Design review of a minibinder against a Cytophagales GNAT family N-acetyltransferase

The target is a GNAT family N-acetyltransferase from Cytophagales. Its binding site combines strands, helices and loops, and mixes hydrophobic side chains with polar and charged ones.

Target sequence: MELPEKESQLVISSQIRMLNDNDKIPYNLLLDADPSKKLVDSYLSSGETYLTVIENETIGVCVLVTVNSETIEIKNLAVAENMRGQGIGTRMIKNSFQIAKQKGYKTILIATSTPNIGPLYLYQKMGFEYDYLVKHYFDSNINNYNEPLFDHGIKCNHLIVLSKRL

The starting design, an 87-residue minibinder: MKQFDLSPEEVLNQLPPEFRKKVEEHKKETGESLAKSLAEVFQENPKEGLEVFKELAKKNGVKPKSEDEALGYYHQFIMRLYYLGRQ

Backbone model:
Amino acid sequence: MELPEKESQLVISSQIRMLNDNDKIPYNLLLDADPSKKLVDSYLSSGETYLTVIENETIGVCVLVTVNSETIEIKNLAVAENMRGQGIGTRMIKNSFQIAKQKGYKTILIATSTPNIGPLYLYQKMGFEYDYLVKHYFDSNINNYNEPLFDHGIKCNHLIVLSKRL
Amino acid sequence: MKQFDLSPEEVLNQLPPEFRKKVEEHKKETGESLAKSLAEVFQENPKEGLEVFKELAKKNGVKPKSEDEALGYYHQFIMRLYYLGRQ
């Protein structure tokens, strides 16, 4: 009988826990998911941030922000590039479902740019459905995107918001 | 407003007159819901909108601990209006 590869054991042994005062804020991950540092700083202050950690190394981040008493949003979600493709993002999203249920939320949201096909596929597989657009989201001054953003060479104009009943 | 629970109508009724006028004109011009017109006007007027939001929050017992938290609440407030106006 052969033991699993060390990388598989490390992924299985990953810990998801809330960010505390002793943690470095993982801006490299947060800004990879959302390149507006001003916006990231604003929802870090008002939201709840969860880290995914393997052997004291932060390899994932998820920020949850309340929309109203019944609805919560995954505002930022990122996995370190060298750890992608191993189900960590799926595990982080499932953990968010559990957190939201425990807190009494009925609906969870996630949003991304309309050309961001890979994450849109993943979110739908996880039971999210397209819900509404925020048109011209990436042109808005309040969101502080300094330059045009592109996914797969397609300009990001609109935010598509997906929802899931919990 | 406890953690952004105000209805769009409650928000409108607490706005300064000139900002309220912008929202009412936007709604007439676009035919959008009140919630969506509120969201659009706040998003299109970010500096004035932030100050209007801070006064609205104060009136409703919401007191952010820092400027970053205030900006976060403001962004949440706008996104909640988009959510309410999604239909």

The binder initially meets the site mostly through its fifth helix, which lies against target helix residues L39, S46, Y137 and I142 and strand residues including V67, Y132 and V134. All structures here, and all verdicts on binding, are computed rather than measured. Each mutant is made from the current lead, the best design up to that point.

E to M at position 69 leaves predicted binding about the same, so the starting design remains the current lead. Both side chains only graze target S45 from the fifth helix, suggesting that methionine finds little to bury. Some packing by binder Y73, Q76 and R80 disappears at no clear cost.

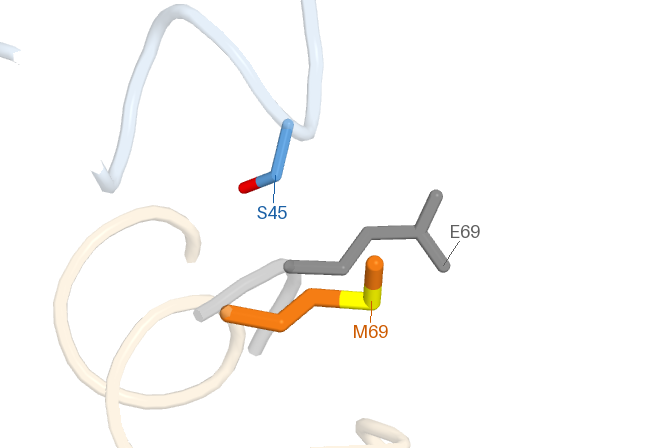
E to M at position 69 beside target S45, with the old side chain gray, the new one orange and target residues blue. Only one of the repeated predictions is pictured each time, with dashes for its possible hydrogen bonds; only those that persist from model to model count as bonds in the text.

Y to W at position 82 is predicted to strengthen binding and is kept. Near the end of the fifth helix, tyrosine rests against target V134, while tryptophan reaches K135 as well, probably because its larger ring covers more surface. Binder Q43 also gains a hydrogen bond to the target K135 backbone and binder M79 meets V134, although Q43, Y73 and Q76 each give up some packing.

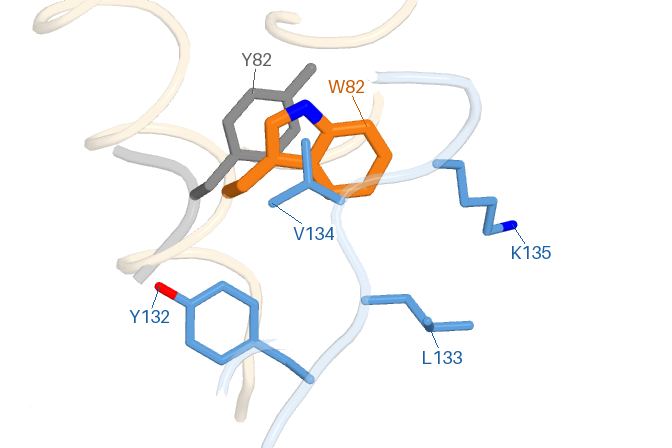
Y to W at position 82, with target Y132, L133, V134 and K135.

With M to I at position 79, predicted binding is far weaker. Methionine extends from the fifth helix to target V134 and Y137, whereas the mutant cannot be placed reliably on the target. Isoleucine is also hydrophobic, but its shorter, branched shape may not fit where a flexible chain does.

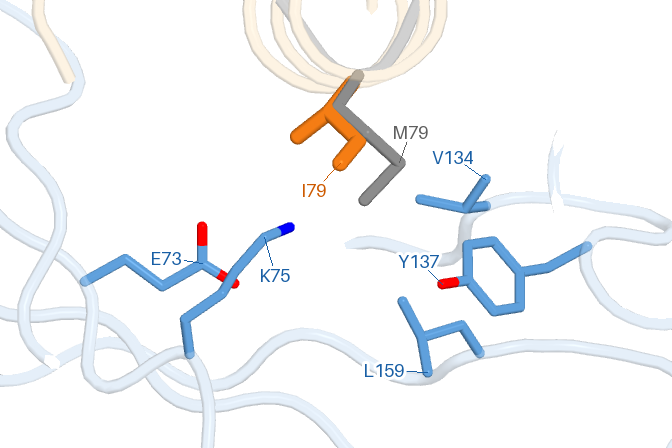
M to I at position 79, overlaid on the earlier pose, with target V134, Y137 and L159.

Y to R at position 74 gives stronger predicted binding, and this mutant becomes the current lead. Both residues lie against target I142 from the fifth helix, so the contacts do not explain the gain.

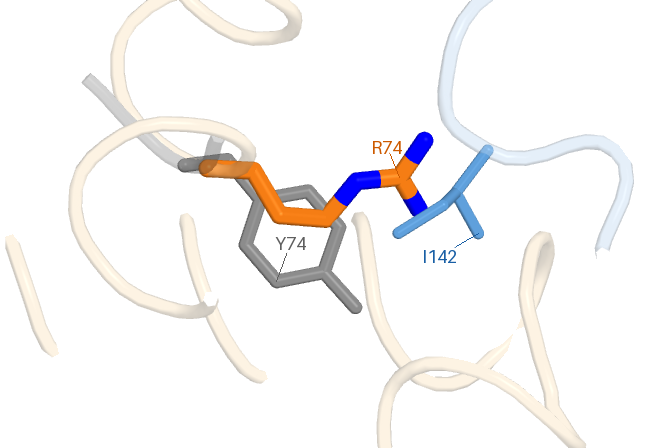
Y to R at position 74, next to target I142.

Combining L to F at position 12 with H to L at position 75 is predicted to weaken binding greatly. Position 12, in the first helix, makes no lasting target contact with either side chain. In the fifth helix, H75 touches target L39 and Y137 and hydrogen bonds to target K75 and N143. Leucine sits against L39 and I142 but cannot make those bonds. That loss may matter, though this mutant cannot apportion the blame.

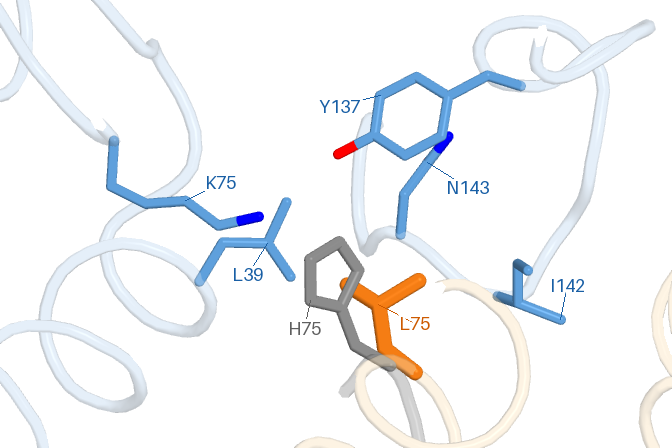
H to L at position 75, among target L39, K75, Y137, I142 and N143.

P to T at position 46 together with H to I at position 75 also makes predicted binding far weaker. The loop proline brushes target S140 and I142, while threonine settles against N141. Isoleucine contacts target L39 and I142 and forfeits the histidine's hydrogen bonds. A new bond from binder R74 to the target I142 backbone does not rescue the pair, and either substitution could be responsible.

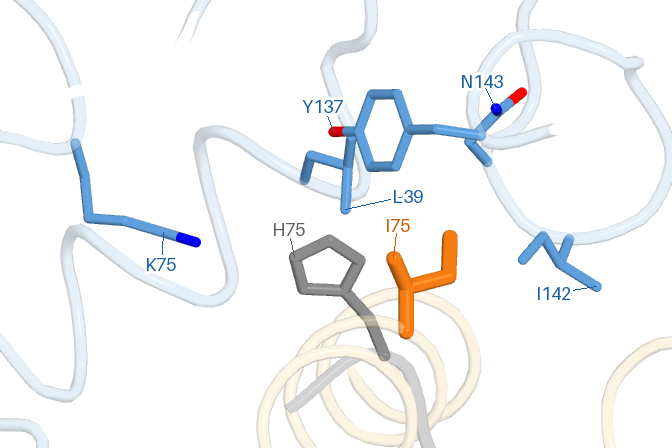
H to I at position 75, with target L39, K75, Y137, I142 and N143.

Q to F at position 43 sharply weakens predicted binding. From the third helix, glutamine hydrogen bonds to the target K135 backbone and leans on I142. The mutant has no dependable bound arrangement, plausibly because the ring adds bulk and cannot supply that bond.

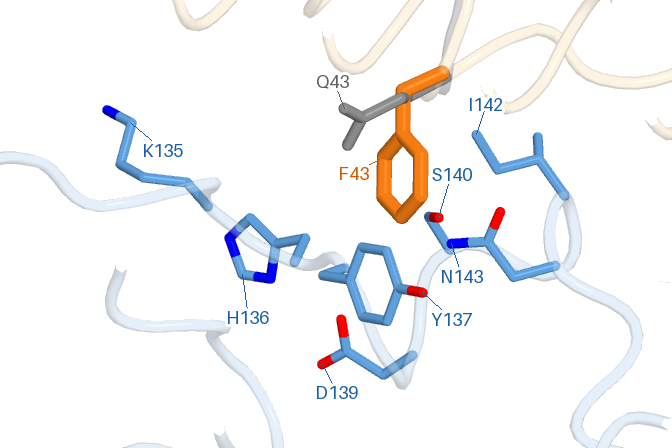
Q to F at position 43, overlaid on the earlier pose, with target K135, S140 and I142.

For Q to I at position 43, predicted binding is again much weaker, and the placement is uncertain. Since a smaller hydrophobic residue also fails, losing the polar contact with target K135 seems a likelier cause than bulk alone.

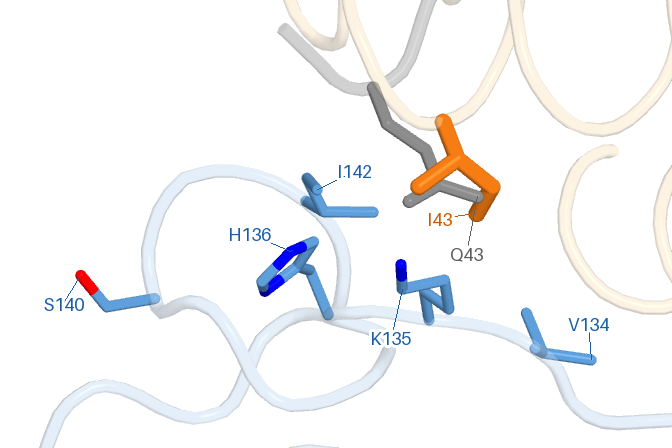
Q to I at position 43, near target K135, H136, S140 and I142.

On its own, H to L at position 75 is predicted to weaken binding. Leucine touches target L39, Y137 and N143, but this packing apparently cannot replace the hydrogen bonds to target K75 and N143. The drop is smaller than when L to F at position 12 accompanies it, suggesting that the phenylalanine adds a cost, perhaps through the binder's fold.

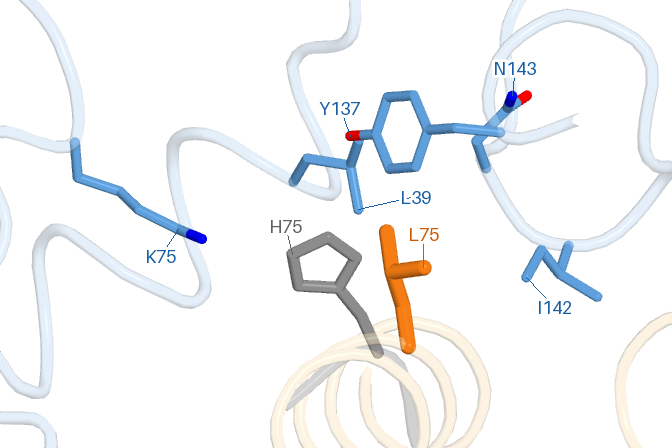
H to L at position 75, shown with target L39, K75, Y137 and N143.

P to G at position 46 paired with R to H at position 80 strengthens predicted binding, and both are carried forward. Glycine, like proline, only skims target I142. In the fifth helix, R80 has no steady partner, whereas histidine lies against target V67 and N68 and hydrogen bonds to N68. The binder also shifts, bringing its M1 and Q3 onto target T66 and its D5 into a hydrogen bond with the target S69 backbone. Salt bridges are lost from binder E32 and E40 to target K135, and from binder D68 to target K38. A compact polar ring seems well suited to a valine beside an asparagine, but neither substitution is tested alone.

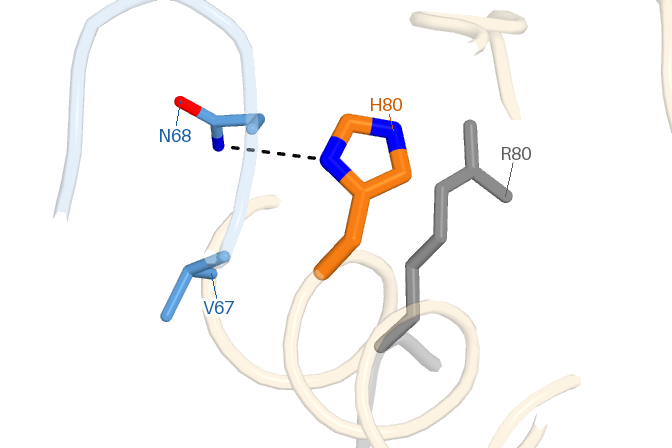
R to H at position 80, beside target V67 and N68.

L to V at position 71 with M to F at position 79 is predicted to weaken binding severely. In the fifth helix, L71 lightly touches target K38 and S42, and valine sits more firmly against K38. Phenylalanine keeps methionine's contact with target V67 but trades V134 for E73, L109 and V161. Binder M1 loses target T66, and binder D5 loses its hydrogen bonds to target S69. The rigid ring may unseat the binder, though the valine could contribute.

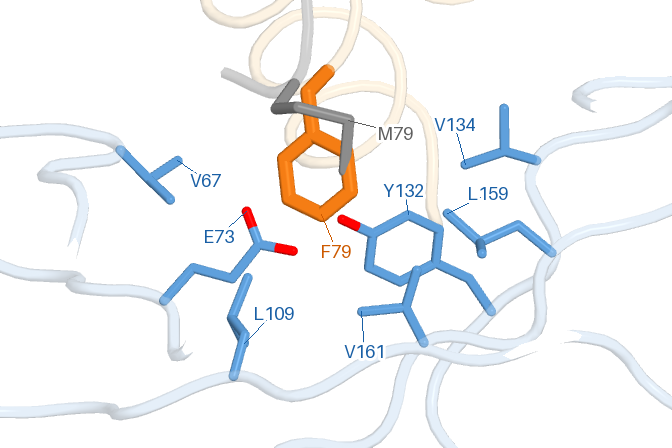
M to F at position 79, among target V67, E73, L109, V134 and V161.

Q to E at position 43 leaves predicted binding far weaker, with no trustworthy model of the complex. In the current lead, glutamine touches target S140 and I142 and bonds to the K135 backbone. Glutamate has nearly the same shape, which points to its charge or its lack of a hydrogen bond donor.

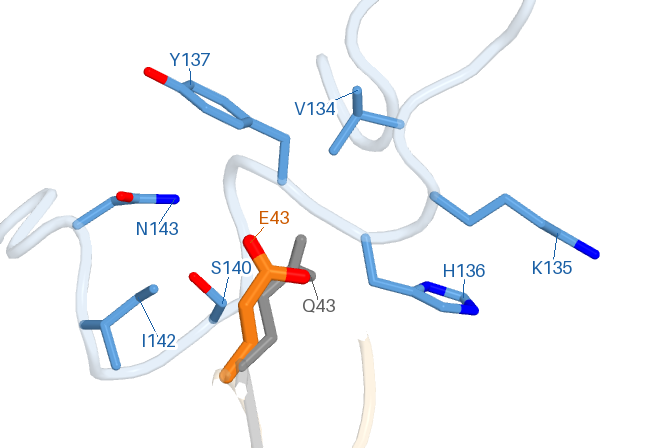
Q to E at position 43, overlaid on the earlier pose, with target K135, S140 and I142.

Q to D at position 43 likewise brings a large fall in predicted binding and no reliable placement. Aspartate is charged, shorter and also lacks a donor, so it probably cannot reproduce the bond to target K135.

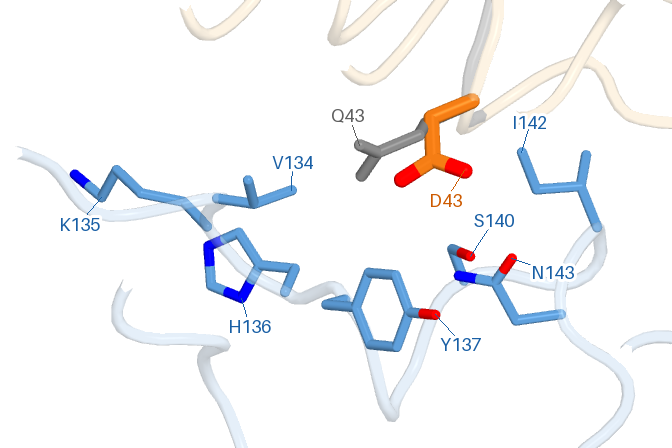
Q to D at position 43, superimposed on the earlier pose, near target K135, S140 and I142.

R to Y at position 74 is predicted to strengthen binding, and the restored tyrosine is kept. Either residue contacts target I142. Binder L71 now rests against target S42 and I142, and binder M79 reaches target V161, while binder Q43 leaves I142. The opposite substitution was favored earlier, so the preference may depend on the shift that came with the changes at positions 46 and 80.

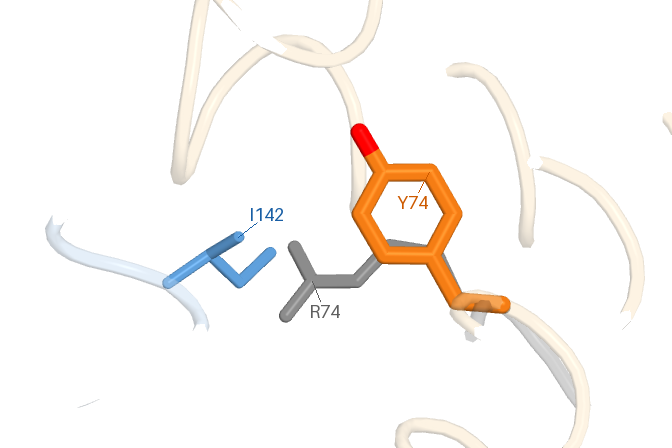
R to Y at position 74, beside target I142.

With M to E at position 1 and R to M at position 86, predicted binding is far weaker and the bound position is unresolved. Both residues lie in terminal loops. M1 nestles among target G47, E48, V65, T66 and I72, where glutamate might be repelled by E48. R86 touches target Y132 and forms a salt bridge with D131 that methionine cannot make. Either loss could account for the result.

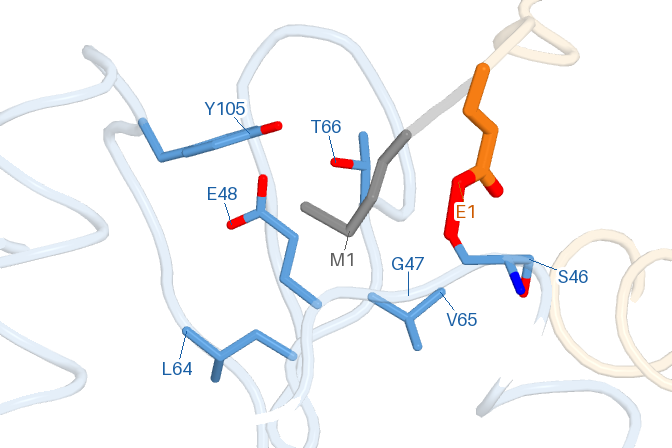
M to E at position 1, with target G47, E48, V65 and T66.

The best design overall carries Y to W at position 82, P to G at position 46 and R to H at position 80, with position 74 back at tyrosine. Its predicted binding is far stronger than the starting design's, and its interface is modelled with confidence.

Final sequence: MKQFDLSPEEVLNQLPPEFRKKVEEHKKETGESLAKSLAEVFQENGKEGLEVFKELAKKNGVKPKSEDEALGYYHQFIMHLWYLGRQ

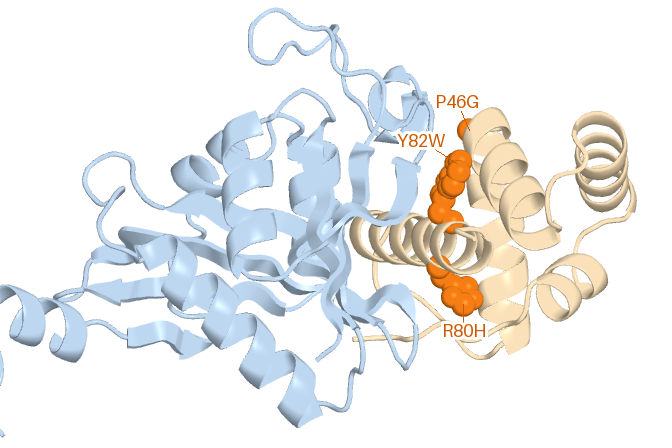
The final complex, with the target pale blue, the binder pale orange and side chains that differ from the start as orange spheres.

The predictions favor a binder helix that covers the target's hydrophobic strand surface, with flexible methionine at 79 against V67, Y132, V134 and V161, tryptophan at 82 over V134 and K135, and tyrosine at 83 against L109 and Y132. They also favor well-placed hydrogen bonds, from binder Q43 to the target K135 backbone, H75 to target N143, Q76 to target S46 and, in the company of G46, H80 to target N68. At the ends, binder M1 supplies packing and R86 pairs with target D131, though their separate worth is untested. Position 74 covers target I142, with tyrosine preferred in the final setting. The predictions argue against hydrophobic or acidic residues at 43, aliphatic residues at 75, isoleucine and possibly phenylalanine at 79, and making position 1 acidic while removing the charge at 86.